# Fitting a nanobody to a BIG2 domain-containing protein

A phenylalanine sits on one strand of the target, a BIG2 domain-containing protein from Gongylonema pulchrum. Together with a leucine, it offers a nonpolar patch in a site otherwise rich in glutamates, asparagines and threonines. Our binder is a nanobody (VHH) that approaches this site with all three CDR loops and part of its framework.

Target sequence: MSRILSCFYTVLIIRFAVQVDFEDEYRIPRDSRPGTVFGSVVAKSGTTVEYFTTNFNGETTSNAVQWADVDRRTGELRIIRNPKGRFANMEITMVSEGFTKTVTVSFLL

Starting binder: QVQLQESGGGLVQAGGSLRLSCTYSGQIYRIRPMGWFRQAPGKERETVATIDMFNGSTQYADAVKGRFTISRDNAKDTVYLEMNSLKPEDTAVYYCASARRNSGPDDADNWGQGTQVTVSS

Structure prediction before any mutation:
Amino acid sequence: MSRILSCFYTVLIIRFAVQVDFEDEYRIPRDSRPGTVFGSVVAKSGTTVEYFTTNFNGETTSNAVQWADVDRRTGELRIIRNPKGRFANMEITMVSEGFTKTVTVSFLL
Amino acid sequence: QVQLQESGGGLVQAGGSLRLSCTYSGQIYRIRPMGWFRQAPGKERETVATIDMFNGSTQYADAVKGRFTISRDNAKDTVYLEMNSLKPEDTAVYYCASARRNSGPDDADNWGQGTQVTVSS
């Protein structure tokens, strides 16, 4: 494999960086019921993407009770418990072949 | 937008203590790192202490380790800098600053007006 081919692969990888479509903030009614879908995070990878909540924090630090989640397969954002507090932040990690990215979304009550 | 208001500066003798307060308001859910910075006359601004508002981890400049403590009270939307064993070299204008999530610690987007700390010999 020549040096020219290695450089070409590097340039190609940069040109095809994965785009992630998501809203930065969501307004969440306090009376939202478990099961309600209110948004989504979409990675345009070209391969199967899995979505994980890797951190959830309300107004308190790391021990906030998680009340929203992301669907592993679809990236849909869903209420899983009665919402609490003035706001929450959720880190979502997206994993695919050759791609790992984390974004943070905010929920405003 | 996020607004920051410092208080607690003043004149103190060497060996003394002060506690600075920074009250944050506005779109506070956007804040991730917060910190205290200082600038002495004729010097560049330097980091004093930072706190990750998401996970609570802290970092300190070597010159203040063991003497200064950054902390927060989320019920009061306030970050503190407790300064003990103050030295004349700590004389500076102290600034509170914040950055949005997904920003580095050196990419502060919001600054307070500053509060003067003067440590006399």

All structures and outcomes here come from computation, not from measurement. Residues are numbered sequentially along each chain, without an antibody numbering scheme. Each variant is built from, and compared with, the best design so far, called the incumbent.

## 1. Y29W

Binder Y29, in CDR1, hydrogen-bonds to target E25 and rests against E25, F87, S106 and L108. According to the structural model, Y29W increases binding to the target, and the variant becomes the incumbent.

Tryptophan keeps the hydrogen bond and all the packing except that with target S106. Its larger ring probably covers the nonpolar patch better while still offering a donor to the glutamate.

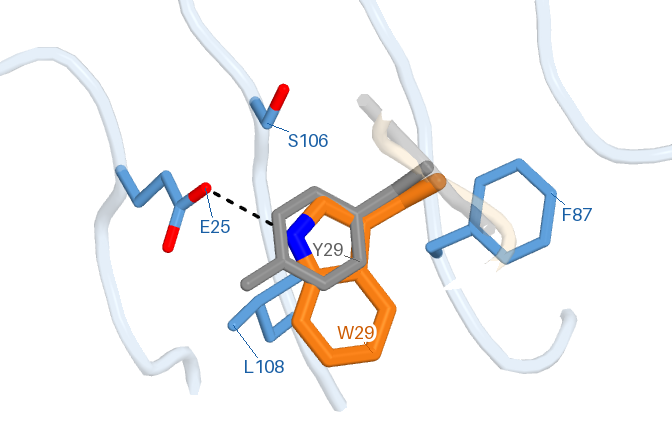
Y29W, with the old side chain in gray, the new one in orange, and target E25, F87, S106 and L108 in blue. Here and below, any dashes link polar atoms that lie close in one sampled model; the text goes by what most predictions agree on, which may be fewer bonds.

## 2. I28E

The neighboring binder residue, I28, lies against target F87. In this model, I28E appears to leave the binder worse at binding the target, so isoleucine stays.

No reliable pose emerges, which leaves the new contacts unknown. A plausible reason for the loss is that a carboxylate is costly to remove from water and gains little from an aromatic face.

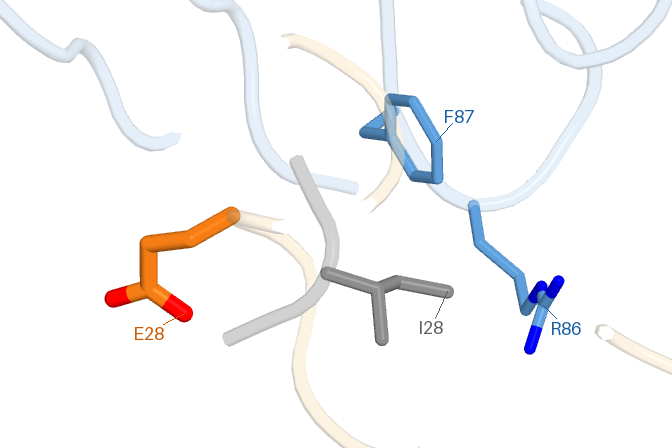
I28E beside target R86 and F87, with the variant laid onto the earlier pose.

## 3. P33Y and G56Y

Binder P33, in CDR1, has no lasting contact with the target, while G56, in CDR2, just grazes target T61. In the P33Y and G56Y variant, predicted recognition of the target is improved over the incumbent. Both replacements are carried forward.

Y56 lies against target T61 and S62 and hydrogen-bonds to the S62 backbone, whereas Y33 finds no steady partner. The added reach at position 56 is the more visible explanation, but this pair cannot separate the two effects.

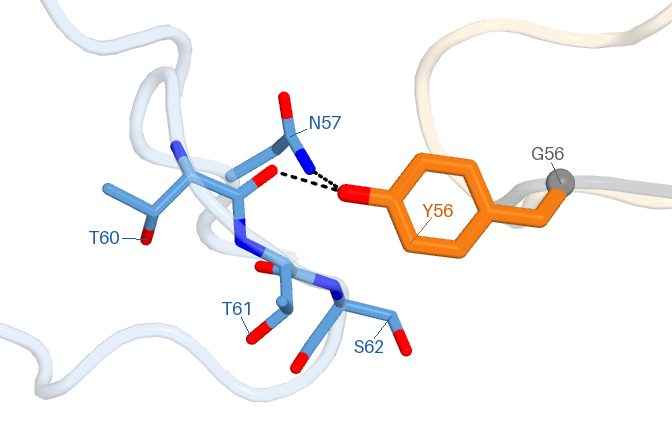
G56Y near target N57, T60, T61 and S62, with the old binder laid onto the new pose.

## 4. R32N and D107E

Binder R32, in CDR1, forms a salt bridge with target E91. Binder D107, in CDR3, makes no consistent contact. My guess from the prediction is that R32N with D107E greatly weakens binding, and the incumbent stands.

The variant cannot be placed confidently on the target. Asparagine lacks arginine's charge and reach, so losing that side chain is a reasonable suspect, although D107E may contribute.

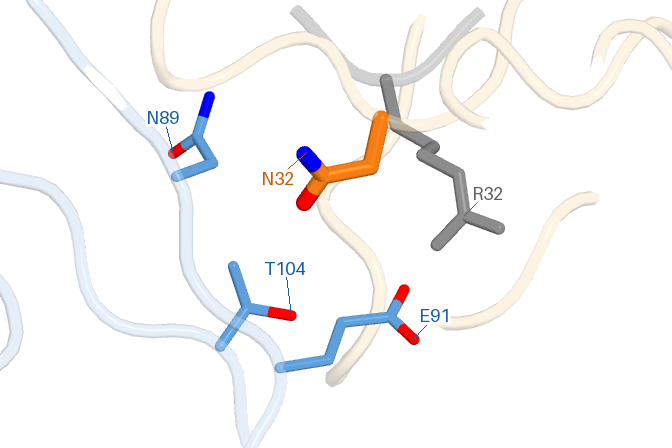
R32N with target N89, E91 and T104.

## 5. I28L and Y56W

Binder I28 touches target F87, and binder Y56 engages target T61 and S62. After I28L and Y56W, the binder is predicted to bind more loosely. Neither is kept.

Leucine still meets target F87, but tryptophan only brushes target T60, T61 and S62, and the backbone hydrogen bond disappears. The bulkier ring may fit this loop poorly, leucine's different branching may suit the phenylalanine less, or both.

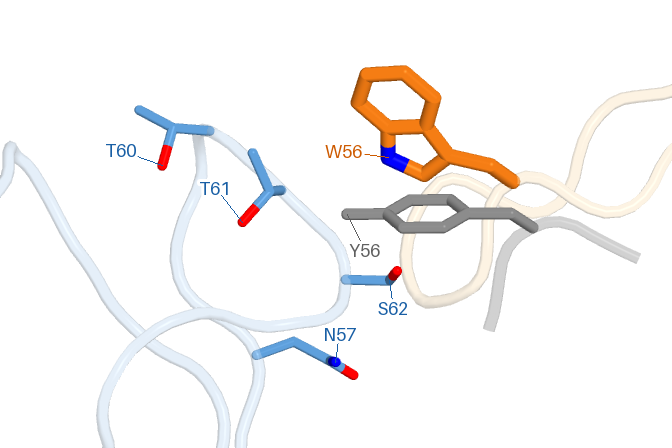
Y56W with target N57, T60, T61 and S62.

## 6. D107P

Binder D107 has no regular partner on the target. According to the structural model, D107P leaves binding essentially unaffected, and the incumbent remains.

Proline finds no partner either. Removing a charge and restricting the backbone to so little effect suggests a tolerant position.

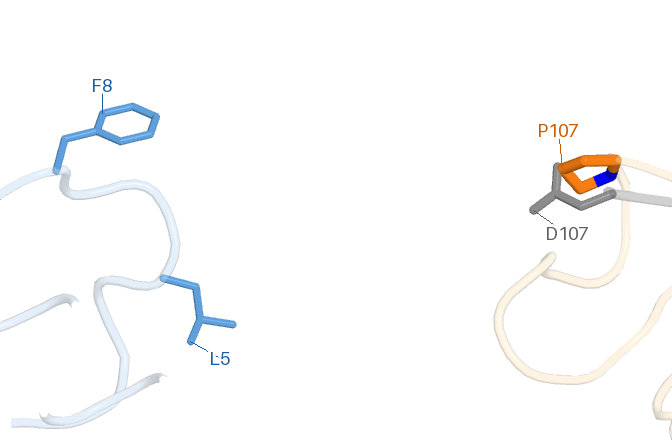
D107P with target L5 and F8.

## 7. R32Y

This time binder R32, the salt-bridge partner of target E91, is replaced alone. In this model, R32Y appears to leave the binder far worse at binding the target. Arginine is retained.

The pose is too uncertain to read, but the loss can now be assigned to position 32. Tyrosine is large and can donate a hydrogen bond, yet it apparently cannot stand in for a flexible, positive side chain.

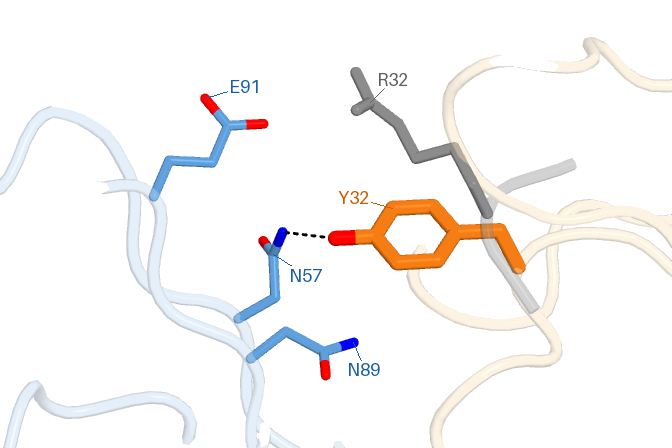
R32Y with target N57, N89 and E91.

## 8. F54E

In the incumbent, CDR2 residue F54 rests on target N89 and T104 and makes a backbone hydrogen bond to target N57. In the F54E variant, predicted recognition of the target is about equal to that of the incumbent, which stays.

Glutamate touches and hydrogen-bonds to target N57. Elsewhere, binder R32 loses its bridge to target E91, binder Y56 its packing with target T61, and binder R101 its bond to the target D24 backbone. The contacts do not explain why these losses cost so little.

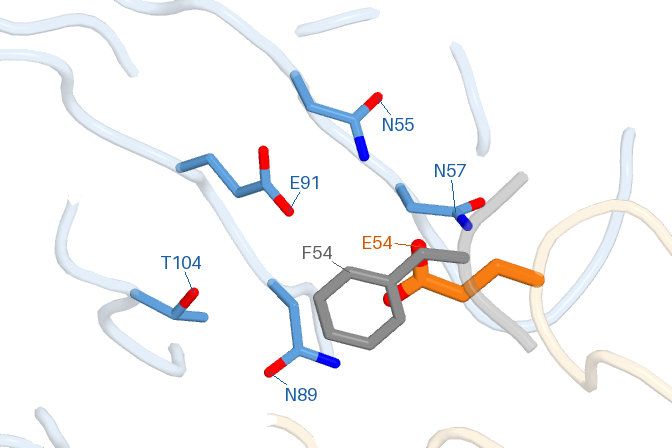
F54E with target N55, N57, N89, E91 and T104.

## 9. Y56F and R101Y

Binder Y56 contacts target T61 and S62. Binder R101, in CDR3, forms a salt bridge with target D24, hydrogen-bonds to its backbone and to target N89 and S106, and leans on T104. My guess from the model is that Y56F with R101Y leaves binding roughly unchanged. The incumbent is kept.

The pose shifts, placing F56 against target T60 and T61, and Y101 against target N89 and T104. Binder F54 trades target T104 for N55, and binder W29 loses a backbone hydrogen bond to target N89. New packing may offset the lost polar contacts.

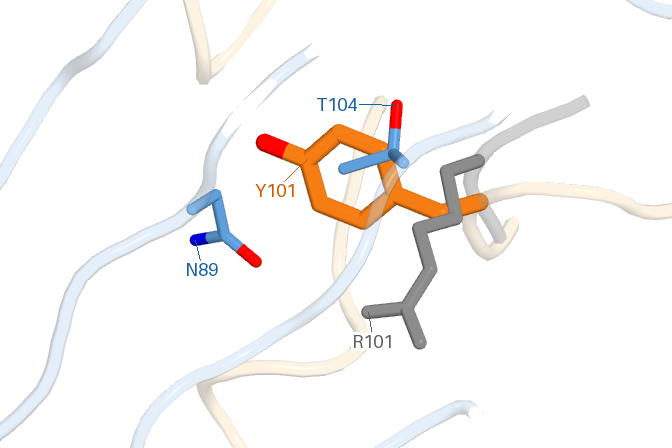
R101Y near target N89 and T104, with the old binder laid onto the new pose.

## 10. M53Q

Binder M53, in CDR2, makes only glancing contact with target N57. After M53Q, the modelled binder likely binds as before, so the incumbent is unchanged.

Glutamine touches target N57 just as lightly. In this setting, its amide seems to gain nothing over methionine.

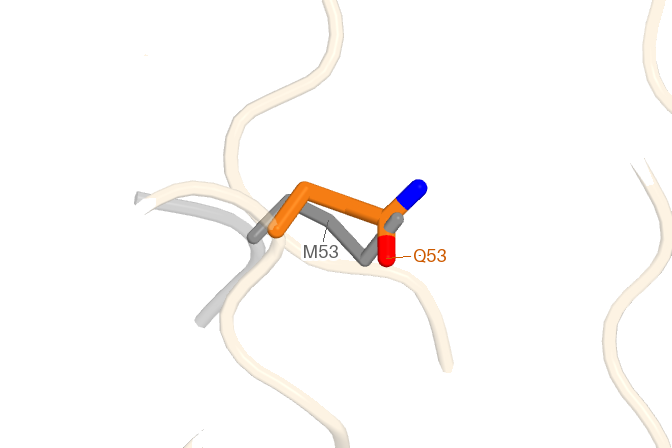
M53Q, with no target residue close enough to be drawn.

## 11. Y56I

Binder Y56 lies along target T61 and S62, bonding to the latter's backbone. According to the structural model, Y56I leaves binding largely unaffected. Tyrosine stays.

Isoleucine merely skims target T61. The ring and its hydrogen bond therefore seem dispensable here, though the contacts do not show what compensates.

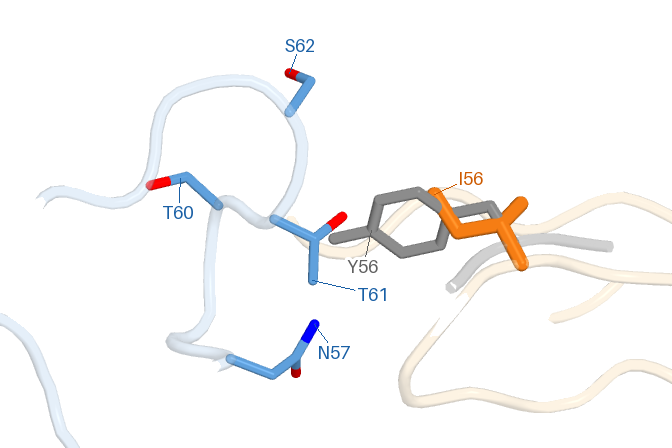
Y56I with target N57, T60, T61 and S62.

## 12. D107Y

Binder D107, without a stable target contact, now gives way to a large aromatic residue. In this model, D107Y appears to leave the binder no better or worse at binding the target, and it is not adopted.

Tyrosine also makes no lasting contact. Extra surface presumably helps only where the target is placed to meet it.

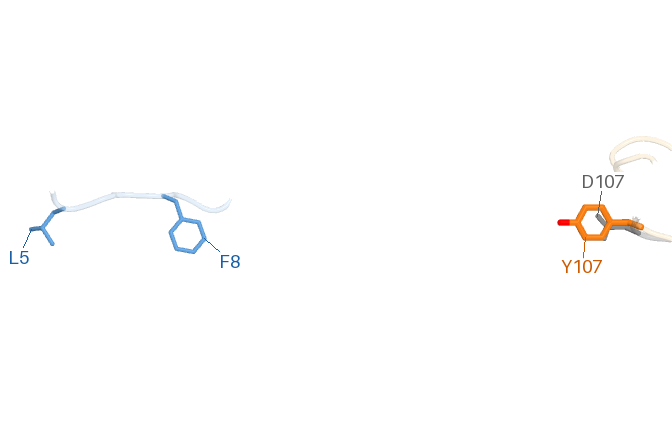
D107Y with target L5 and F8.

## 13. R32G

This replacement removes the side chain with which binder R32 pairs with target E91. In the R32G variant, predicted recognition of the target is poorer than in the incumbent, which keeps its place.

Glycine has no steady contact, but other arginines step in: binder R101 bridges to target E91, and binder R100 to target D24 and E25. Meanwhile, hydrogen bonds from binder W29, N74 and R101 to target N89, E59 and D24, respectively, are lost. The rearrangement may explain why glycine costs less than tyrosine did.

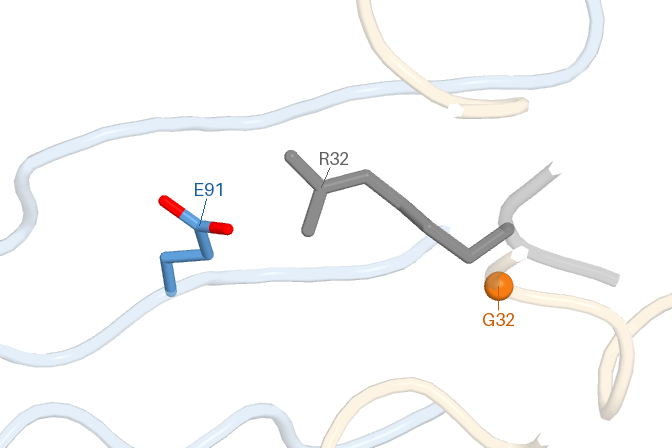
R32G with target E91.

## 14. F54A and D107G

Binder F54 meets target N89 and T104 and has a backbone bond to N57, while binder D107 has no steady partner. My guess from the prediction is that F54A with D107G weakens binding. Both are discarded.

Alanine touches target N57, glycine makes no lasting contact, and binder R101 loses both its links to target D24. Since position 107 tolerated proline and tyrosine, the short side chain at 54 is the likelier cause, although glycine could also loosen CDR3.

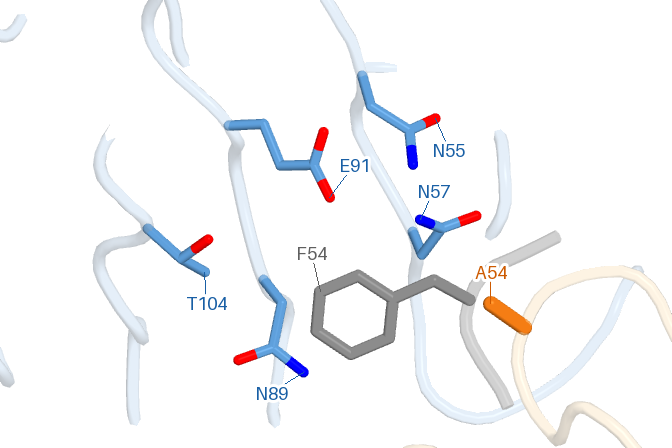
F54A with target N55, N57, N89, E91 and T104.

## 15. I28Q

Binder I28, which sits against target F87, becomes polar but uncharged. After I28Q, the binder is expected to bind far more loosely, and isoleucine remains.

Glutamine still lies against target F87, so contact alone does not explain the drop. Taken with I28E, the result suggests that this position needs nonpolar character, and that avoiding a charge is not enough.

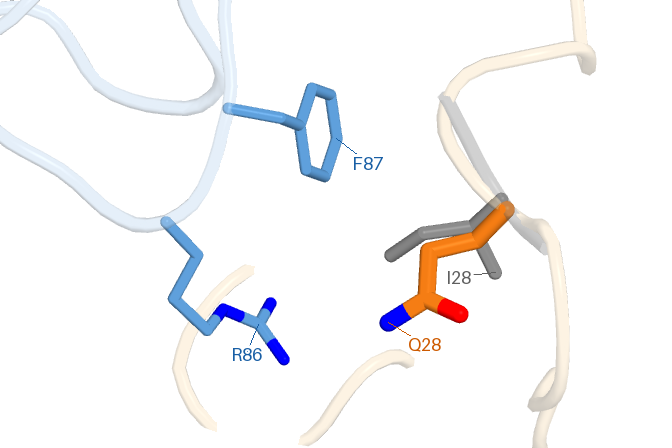
I28Q with target R86 and F87.

## 16. F54M

Binder F54 presents a rigid ring to target N89 and T104, alongside its backbone bond to N57. According to the structural model, F54M increases binding to the target. This variant becomes the incumbent.

Methionine preserves the backbone bond and settles against target N55, F56, N57, N89, M90 and E91. Its flexible chain probably follows these two strands more closely than a ring can, with more reach than alanine and without glutamate's charge.

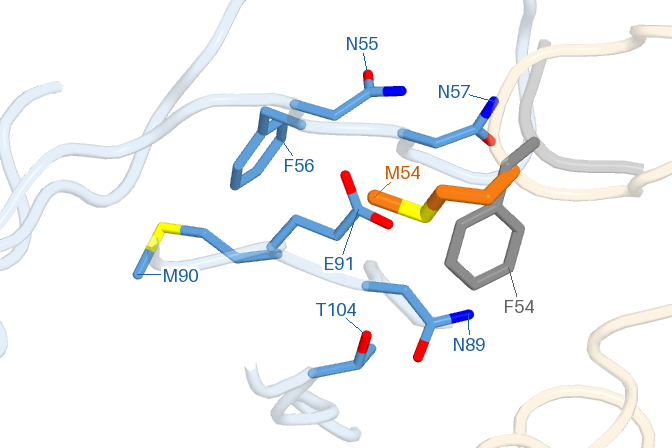
F54M with target N55, F56, N57, N89, M90, E91 and T104.

## 17. M53Q

Binder M53 still only grazes target N57, but its neighbor in the binder is now M54. In this model, M53Q appears to leave the binder better at binding the target, and it is carried forward.

Q53 makes a backbone hydrogen bond to target N57, while binder M54 gives up its packing against that residue. The same replacement was neutral beside F54, so methionine may let the loop settle differently. A replacement's value can depend on its neighbors.

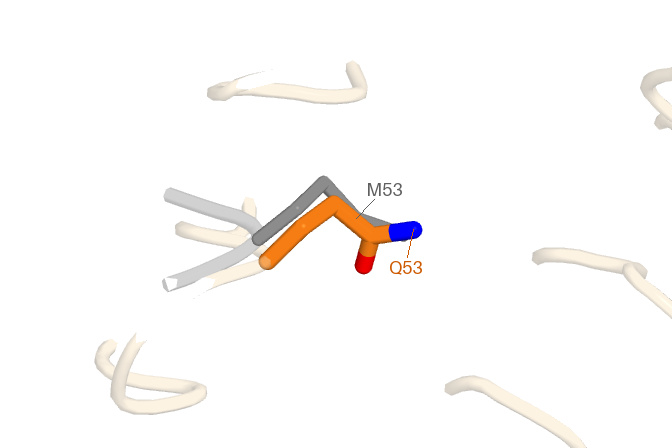
M53Q, with no target residue near enough to appear.

## 18. Y56G

In the current incumbent, binder Y56 hydrogen-bonds to target N57. In the Y56G variant, which restores the starting residue, predicted recognition of the target is poorer than in the incumbent. Tyrosine is retained.

Glycine has no steady contact. Binder M54 regains its packing with target N57, and binder R101 its bond to the target D24 backbone, apparently without making up the loss. Given that isoleucine was tolerated earlier, a side chain here may serve partly to restrain CDR2.

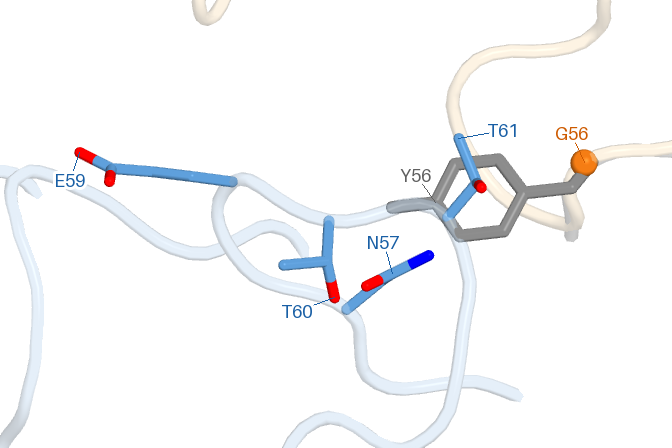
Y56G with target N57, E59, T60 and T61.

## The resulting design

The best design is variant 17, carrying Y29W, P33Y, M53Q, F54M and G56Y. It is predicted to bind far better than the start, and its interface is modelled with confidence.

Final binder: QVQLQESGGGLVQAGGSLRLSCTYSGQIWRIRYMGWFRQAPGKERETVATIDQMNYSTQYADAVKGRFTISRDNAKDTVYLEMNSLKPEDTAVYYCASARRNSGPDDADNWGQGTQVTVSS

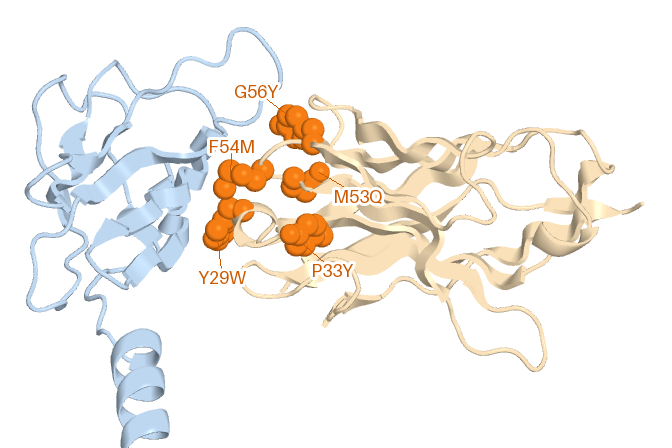
The final complex, with the target in pale blue, the binder in pale orange, and side chains that differ from the start as orange spheres.

## What this target wants

The predictions favor a CDR1 that combines nonpolar packing with positive charge. Binder I28 and W29 cover target F87, and the tryptophan also reaches target L108 and hydrogen-bonds to E25 and N89. Binder R32 pairs with target E91. Salt bridges from binder R30 to target E25 and from binder D77 to target R86 are also present, though untested.

In CDR2, they favor flexible, nonpolar methionine at 54, glutamine at 53 once that methionine is present, and a substantial side chain such as tyrosine at 56. All three hydrogen-bond to target N57, the first two through backbone bonds. In CDR3, binder R101 meets target T104 and S106 but may be replaceable, and position 107 offers no evident gain. The contribution of binder Y33 was never isolated.

The predictions argue against polar residues at binder position 28, giving up the arginine at 32, and glycine at 56. Alanine at 54, leucine at 28 and tryptophan at 56 also deserve caution, although each was tried only alongside another replacement.